# Nanobody mutations against an ArnR1-like winged helix-turn-helix protein

The starting design is a 125-residue nanobody whose modelled position on the target remains uncertain. The target is an ArnR1-like winged helix-turn-helix domain-containing protein from Thermoplasmata.

Target sequence: MNFIIKLLIMEEGFVLSNKFRKVVFNELITSDANARDISKKHHIPLSAVERAIKDLEGAGLIKEDKDRYTLTKEGEKLAEKLKRQMI

Starting nanobody: QVQLVESGGGSVQAGGSLRLSCAASGSISRITYYGWFRQAPGKEREGVAALSKAFGSAYYANSVKGRFTVSLDNAKNTVYLQMNSLKPEDTALYYCAAKSRYSDSSGSSDDFDYWGQGTQVTVSA

Predicted structure:
């Protein structure tokens, strides 16, 4: 039994309940990005994007790689789960 | 590199309580999950509880729900497993485990990267 997957199910509300975390997480599903690019693309204040990034990184869903952010393996598992449930 | 050291195991009569401790040291700032596992002789290792460091949420095996509680003291970097209403079936070697944000995780049971040496819990009838 994978206990991390069970916890990730409980954590999907963390992503979906905040519009900025949702925007940032969804952006990083399709491409790596830095905070400034996300802020400009989605017309969201840079500070709000930075807060969402800090929250998602602290939760272990994203990581920094070469001055940009990508999903962790846990983030990828959550992304796959959200895709299956939403459709 | 993360080191995990369990303590607090011992022998207790059925119905008793024990609290296990797991001191984490090393590169612990990147840990995202802690877990407790156990293995009885002749059985496969099984998950007992897991804790999200960021959210404080916990997940428990059905066999221990309502009896065991996992918690974390961030100041001490120590994970606890409070075990109440112990049964002989809880007799096992208990392991602390941790998951790192940056690990590849491909070689770990239940995706946990770091493991302690274990602490023995023996519950007599």
């Amino acid at each position: 039994m994978n206990f991390i997957i069970k916890l990730l199910i409980m954590e999907e509300g963390f992503v979906l309940s905040n519009k900025f975390r949702k925007v940032v997480f969804n952006e990083l599903i399709t491409s790596d990005a830095n905070a400034r690019d996300i802020s400009k693309k989605h017309h969201i204040p840079l500070s709000a994007v930075e807060r969402a990034i800090k929250d998602l990184e602290g939760a272990g869903l994203i990581k920094e790689d070469k001055d940009r952010y990508t999903l962790t393996k846990e983030g990828e598992k959550l992304a796959e789960k959200l895709k299956r449930q939403m459709i | 590199q993360v080191q995990l050291v369990e303590s607090g195991g011992g022998s207790v009569q059925a119905g008793g309580s024990l609290r296990l401790s797991c001191a984490a040291s090393g590169s612990i700032s990147r840990i995202t999950y802690y877990g407790w596992f156990r293995q009885a002789p002749g059985k496969e290792r099984e998950g007992v509880a897991a804790l999200s460091k960021a959210f404080g949420s916990a997940y428990y095996a059905n066999s221990v729900k309502g009896r065991f509680t996992v918690s974390l003291d961030n100041a001490k970097n120590t994970v606890y497993l409070q075990m109440n209403s112990l049964k002989p079936e809880d007799t096992a070697l208990y392991y602390c485990a941790a998951k790192s944000r940056y690990s590849d995780s491909s070689g770990s049971s239940d995706d946990f990267d770091y493991w302690g040496q274990g602490t023995q819990v023996t519950v007599s009838a």

Every structure here is a computer model, and every effect on binding is predicted from those models rather than measured. Residues are numbered sequentially along each chain, without an antibody numbering scheme. Mutations are always in the nanobody, and each mutant is built on and compared with the parent, the best design up to that point.

## Mutant 1: histidine in place of Ser52

Histidine at this CDR2 position is predicted to diminish binding. Neither version settles into a reliable pose, so no contacts can explain the drop. The starting design stays as parent.

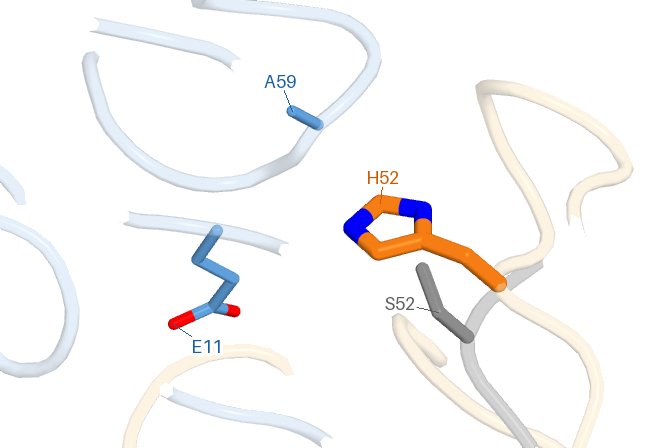
Histidine in place of Ser52 with target Glu11 and Ala59, showing the old side chain in gray, the new in orange and target residues in blue. Throughout, dashed lines are the polar contacts of just the one model drawn; only those that persist from model to model count as bonds in the text.

## Mutant 2: valine in place of Ala50

Predicted affinity is about the same with valine. The mutation adds a little nonpolar bulk to CDR2, but the nanobody's placement remains unresolved, and Ala50 stays.

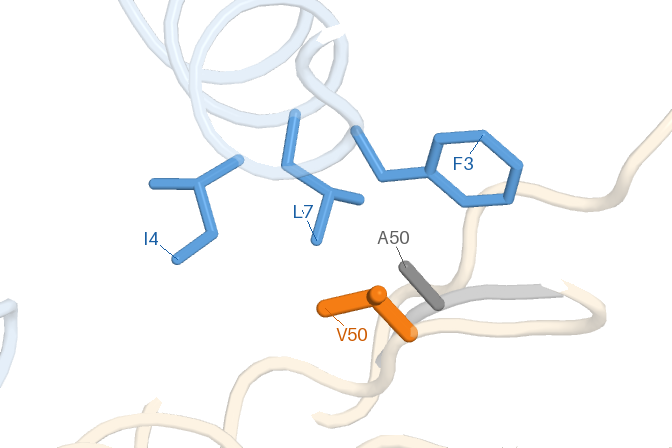
Valine in place of Ala50, with target Phe3, Ile4 and Leu7.

## Mutant 3: arginine in place of Tyr33, isoleucine in place of Phe55, threonine in place of Tyr59, leucine in place of Gly107

Together these mutations give a far higher predicted affinity, and a well-defined pose appears. In CDR1, Arg33 lies against target Leu7 and forms salt bridges with target Glu11 and Glu74. Arginine suits such a spot, with a hydrocarbon stem for the leucine and a positive tip for the acids.

In CDR2, Ile55 nestles among target Met10, Glu11, Phe14 and Ala59, a largely nonpolar patch, while Thr59 meets target Phe3, Lys6 and Leu7. Leu107 in CDR3 makes no consistent contact. The gain belongs to the group, and all four mutations pass into the new parent.

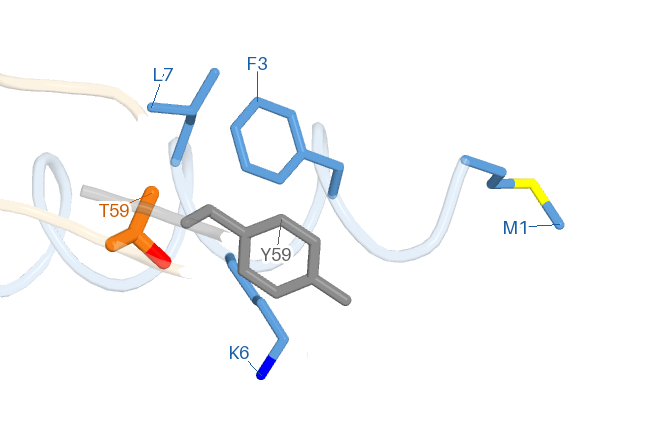
Threonine in place of Tyr59, with target Met1, Phe3, Lys6 and Leu7.

## Mutant 4: serine in place of Thr59

Serine is predicted to diminish binding sharply. Thr59 rests on target Phe3, Lys6 and Leu7, whereas the mutant loses its defined pose. Serine keeps the hydroxyl but lacks the methyl group, suggesting that this position needs nonpolar surface against the target helix. The parent keeps threonine.

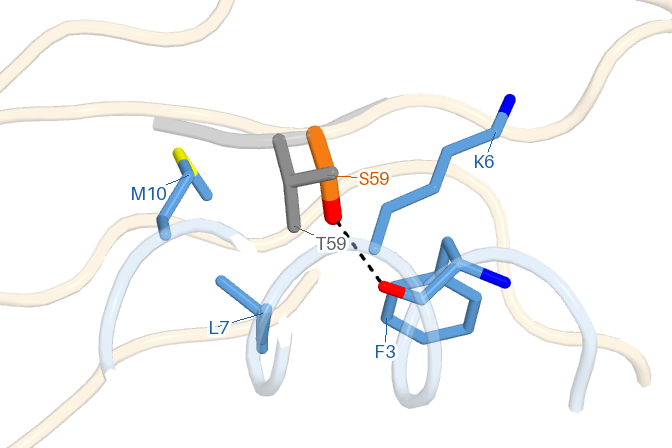
Serine in place of Thr59, with target Phe3, Lys6, Leu7 and Met10.

## Mutant 5: asparagine in place of Thr32, asparagine in place of Arg33, glutamine in place of Ala54, serine in place of Ala58

Predicted affinity is much lower for this set, which is dropped. In the parent, Thr32 and Ala54 sit against target Gly58 and Ala59, Thr32 also reaches target Gly60, and Ala58 grazes target Met10. The mutant has no dependable pose. Asn33 cannot form arginine's salt bridges, and glutamine may crowd the space alanine occupies, but these effects cannot be separated.

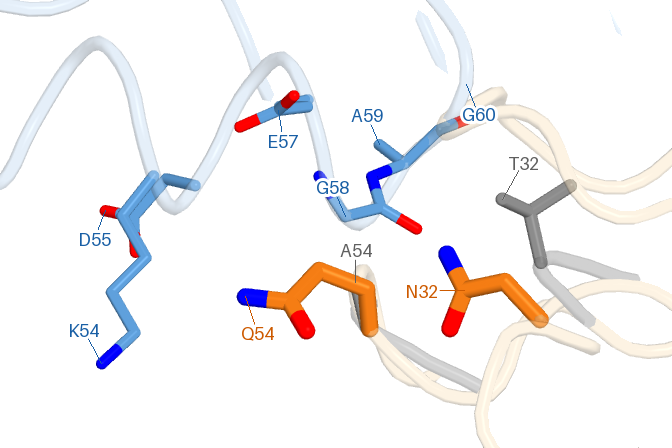
Glutamine in place of Ala54 and asparagine in place of Thr32, overlaid on the parent's pose, with target Lys54, Asp55 and Glu57 through Gly60.

## Mutant 6: isoleucine in place of Thr32

This mutation is predicted to boost binding, and it enters the parent. Thr32 touches target Gly58, Ala59 and Gly60, while Ile32 keeps only Gly58. The nanobody's Asp111 also comes close to target Glu74, a pairing of like charges. The contacts therefore do not explain the gain, though a wholly nonpolar side chain may cover the glycine more comfortably.

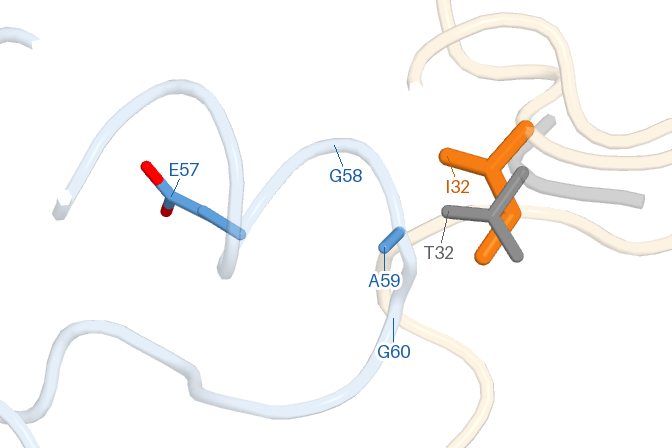
Isoleucine in place of Thr32, with target Glu57, Gly58, Ala59 and Gly60.

## Mutant 7: tyrosine in place of Arg33, phenylalanine in place of Ile55, tyrosine in place of Thr59, aspartate in place of Ser105

The combination has a far lower predicted affinity, and the parent stands. Three starting aromatics return, Asp105 replaces a serine that only brushes target Lys73, and the pose becomes uncertain again. Losing Arg33's charge or Ile55's fit beside target Met10 and Phe14 could be responsible, but no single mutation can be blamed.

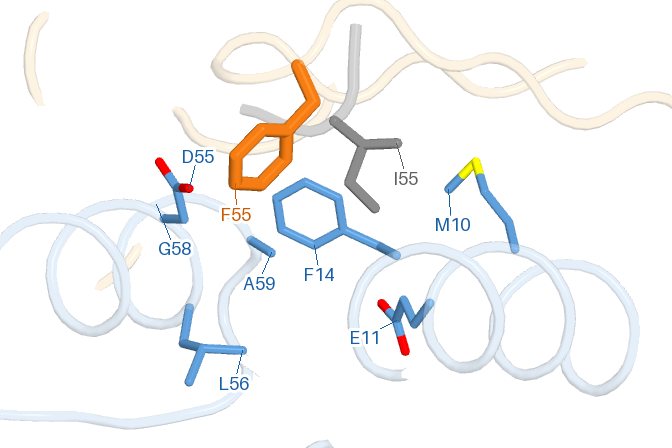
Phenylalanine in place of Ile55, overlaid on the parent's pose, with target Met10, Glu11, Phe14, Asp55, Leu56, Gly58 and Ala59.

## Mutant 8: glutamate in place of Ser106

With glutamate here, predicted affinity is much lower. Ser106 has no lasting contact with the target, yet the mutant no longer docks convincingly. Direct contacts offer no explanation; the added charge might disturb the shape of CDR3. Serine stays.

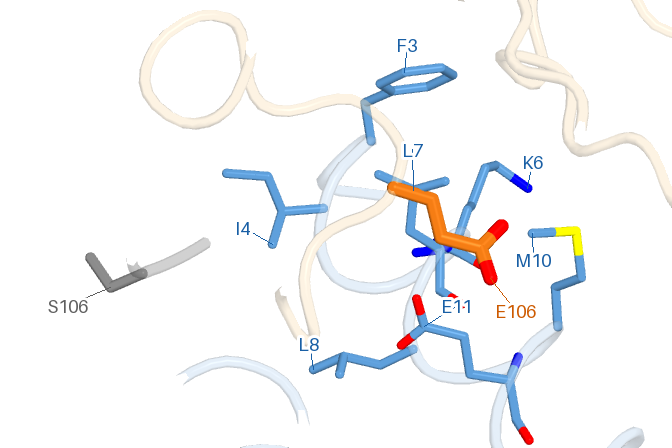
Glutamate in place of Ser106, overlaid on the parent's pose, with target Phe3, Ile4, Lys6, Leu7, Leu8, Met10 and Glu11.

## Mutant 9: arginine in place of Ser109

Arginine leaves predicted binding essentially unchanged. Ser109 skims target Ile4, and Arg109 finds no regular partner. Elsewhere, the nanobody's Ser52 gains contact with target Met10 while its Thr59 loses target Leu7. Position 109 appears peripheral, and the mutation is not kept.

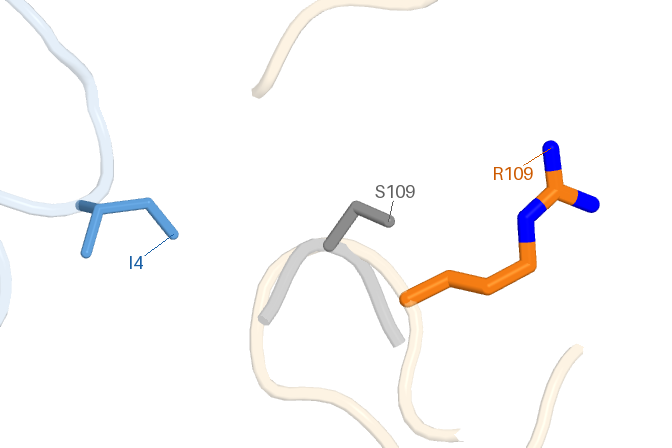
Arginine in place of Ser109, with target Ile4.

## Mutant 10: glycine in place of Asp104

Removing this side chain is predicted to diminish binding. Asp104 leans on target Lys73, whereas Gly104 makes no persistent contact, and the nanobody's Ile55 also loses target Ala59. Glycine probably costs both packing and some stiffness in CDR3, so aspartate remains.

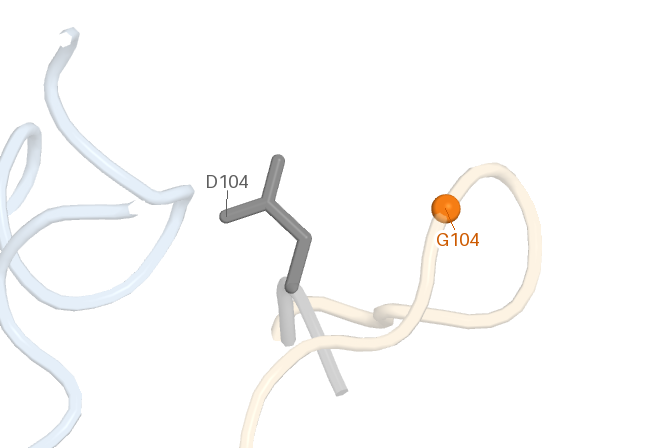
Glycine in place of Asp104, with the parent overlaid on the mutant's pose and no target residue near enough to draw.

## Mutant 11: tyrosine in place of Arg33, isoleucine in place of Leu107, aspartate in place of Ser108, arginine in place of Ser109

Predicted affinity is far lower, and the parent is retained. Tyr33 contacts target Ile4, Leu7 and Glu11, hydrogen bonding to the last, but both salt bridges are gone. Ile107 only brushes target Lys73, and positions 108 and 109 lose their light touch on target Ile4.

The nanobody also shifts. Its Ile32 reaches target Glu74, its Lys99 meets target Ile4, and its Arg101 hydrogen bonds to the backbone of target Glu57. In exchange, Ile55 leaves target Met10 and Ala59, and framework Asn62 loses a hydrogen bond to target Lys6. The new contacts seem a poor trade. Arg109 alone is neutral, which points toward the other three mutations.

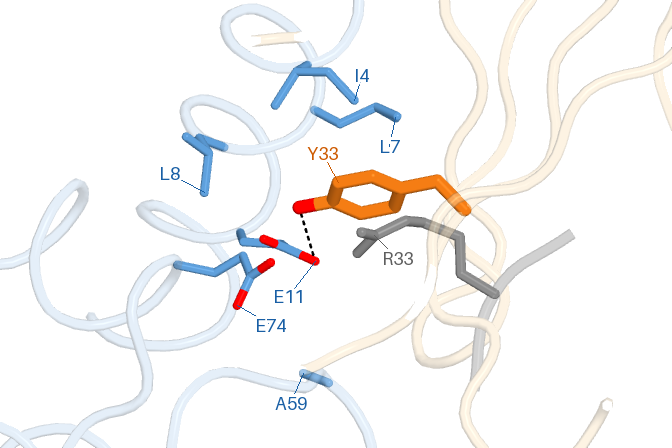
Tyrosine in place of Arg33, with target Ile4, Leu7, Leu8, Glu11, Ala59 and Glu74.

## Mutant 12: glutamate in place of Tyr102

Predicted affinity is higher, making this mutant the parent. Tyr102 in CDR3 makes only glancing contact with target Glu57. Glu102 instead lies against target Thr72 and Lys73 and hydrogen bonds to the Lys73 backbone. A carboxylate is a good acceptor for a backbone amide, and the nearby lysine probably makes its charge welcome.

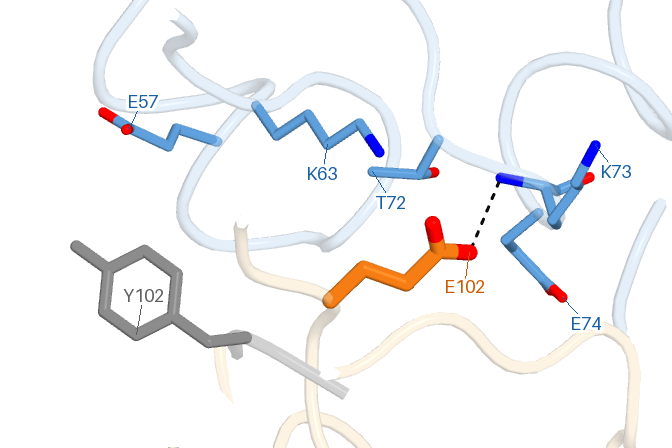
Glutamate in place of Tyr102, with target Glu57, Lys63, Thr72, Lys73 and Glu74.

## Mutant 13: tyrosine in place of Glu102, asparagine in place of Asp104, histidine in place of Ser108, tyrosine in place of Phe112

These CDR3 mutations are predicted to diminish binding greatly, and none is kept. No clear pose survives. The set removes two acids, including Glu102 with its backbone hydrogen bond, and alters Phe112, which rests on target Leu7, and Ser108, which grazes target Lys73. Neutralizing Asp104 should ease its repulsion from target Asp65, but any such benefit is outweighed.

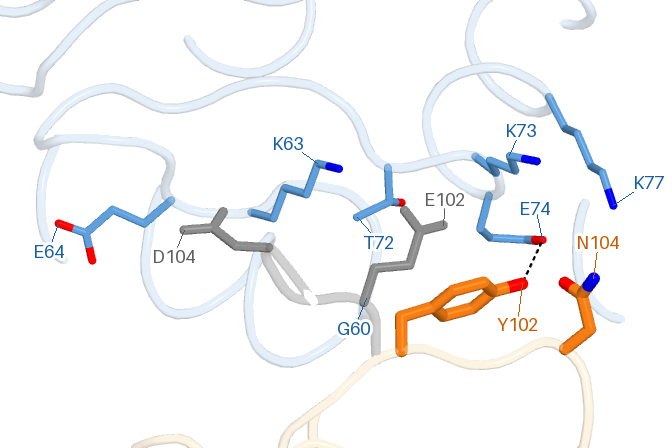
Tyrosine in place of Glu102 and asparagine in place of Asp104, with target Gly60, Lys63, Glu64, Thr72, Lys73, Glu74 and Lys77.

## Mutant 14: glutamate in place of Ser52

Glutamate gives a lower predicted affinity, so serine stays. Glu52 presses on target Met10, which Ser52 scarcely reaches, but it brings a negative charge close to target Glu11. The nanobody's Ile55 also loses target Ala59. Repulsion probably contributes, though the earlier drop with histidine suggests that size matters too.

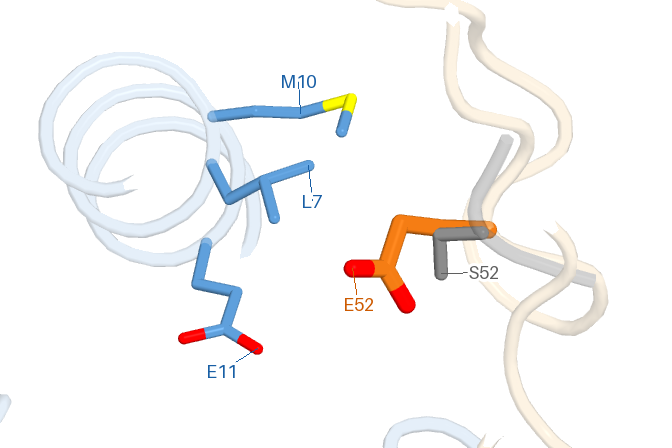
Glutamate in place of Ser52, with target Leu7, Met10 and Glu11.

## Mutant 15: serine in place of Arg33, phenylalanine in place of Ser57, arginine in place of Asp110, valine in place of Asp111

This mutant's predicted affinity is much lower, leaving the parent unchanged. Its placement on the target is unresolved. Arg33's salt bridges are forfeited, and a bulky ring replaces Ser57 against target Met10. Asp110 has no regular contact to lose, but Asp111, although close to target Glu74, touches target Ile4 and forms a salt bridge with target Lys77. Several losses may add up.

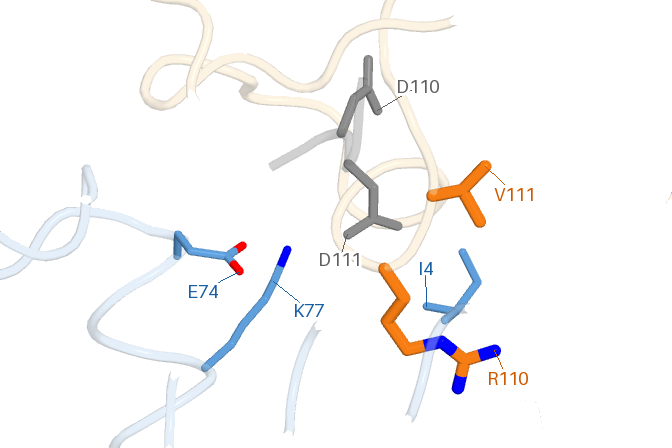
Valine in place of Asp111 and arginine in place of Asp110, with target Ile4, Glu74 and Lys77.

## Mutant 16: tyrosine in place of Thr59

Tyrosine is predicted to boost binding and is carried forward. It keeps threonine's contacts with target Phe3, Lys6 and Leu7 and extends to target Met10. The order of serine, threonine and tyrosine suggests that broader coverage of this helix helps. Tyr59 is also present in the starting design and mutant 7, so their poor showing probably arises elsewhere.

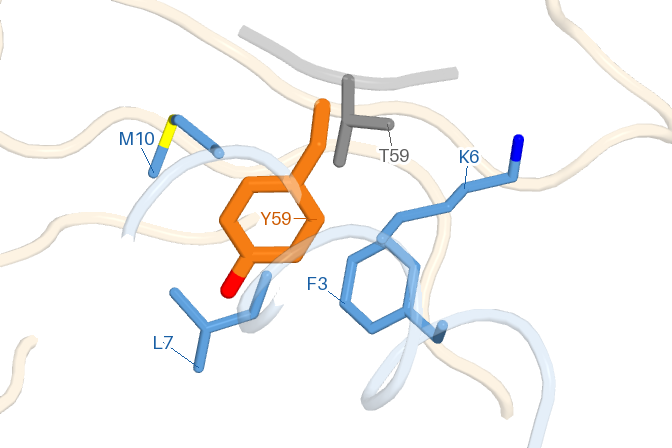
Tyrosine in place of Thr59, with target Phe3, Lys6, Leu7 and Met10.

## Mutant 17: isoleucine in place of Ala58

Isoleucine is predicted to diminish binding severely, and alanine stays. Either side chain just skims target Met10, but the pose moves. The nanobody's Tyr59 loses target Leu7 and Met10, and its Ile32 leaves target Gly58. Its Glu102 gains contact with target Thr72 and a salt bridge to target Lys63, apparently too little to compensate. The branched side chain may push the neighboring Tyr59 out of position.

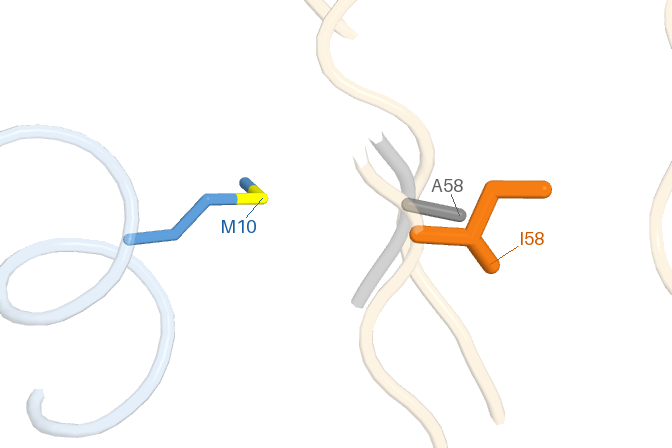
Isoleucine in place of Ala58, with target Met10.

## The final design

Mutant 16 is the best design overall, with a well-defined modelled interface and far higher predicted affinity than the start. It carries Ile32, Arg33, Ile55, Glu102 and Leu107, while position 59 is back to its original tyrosine.

Final nanobody: QVQLVESGGGSVQAGGSLRLSCAASGSISRIIRYGWFRQAPGKEREGVAALSKAIGSAYYANSVKGRFTVSLDNAKNTVYLQMNSLKPEDTALYYCAAKSRESDSSLSSDDFDYWGQGTQVTVSA

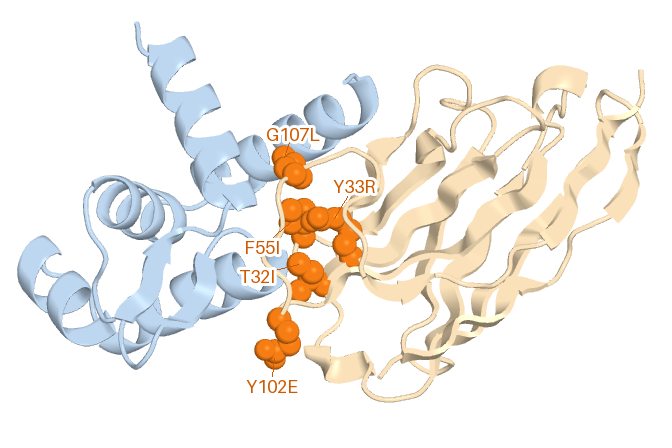
The final complex, with the target pale blue, the nanobody pale orange and side chains that differ from the start as orange spheres.

## What the predictions favor against this target

The predictions favor nonpolar coverage of the target helix running from Phe3 to Phe14. The nanobody supplies a broad aromatic at 59, a branched aliphatic at 55, and small residues at 50 and 57, with Asn62 hydrogen bonding to target Lys6. Its Ile32 and Ala54 cover target Gly58, and Leu107 ends up against target Ile4, Glu74 and Lys77.

Charges do best when matched locally. The nanobody's Arg33 bridges target Glu11 and Glu74, and every mutant that removes it is predicted to bind far more weakly, although it is never changed alone. Acids are favored at 102 and 104. In the final model it is Asp104, rather than Glu102, that hydrogen bonds to the target Lys73 backbone, and it also forms a salt bridge with target Lys63.

The predictions argue against shrinking position 59, adding bulk at 52 or 58, stripping the side chain from 104, and placing glutamate at 52 or 106. Even residues with little or no target contact, such as Ala58 and Ser106, can decide whether the modelled pose holds.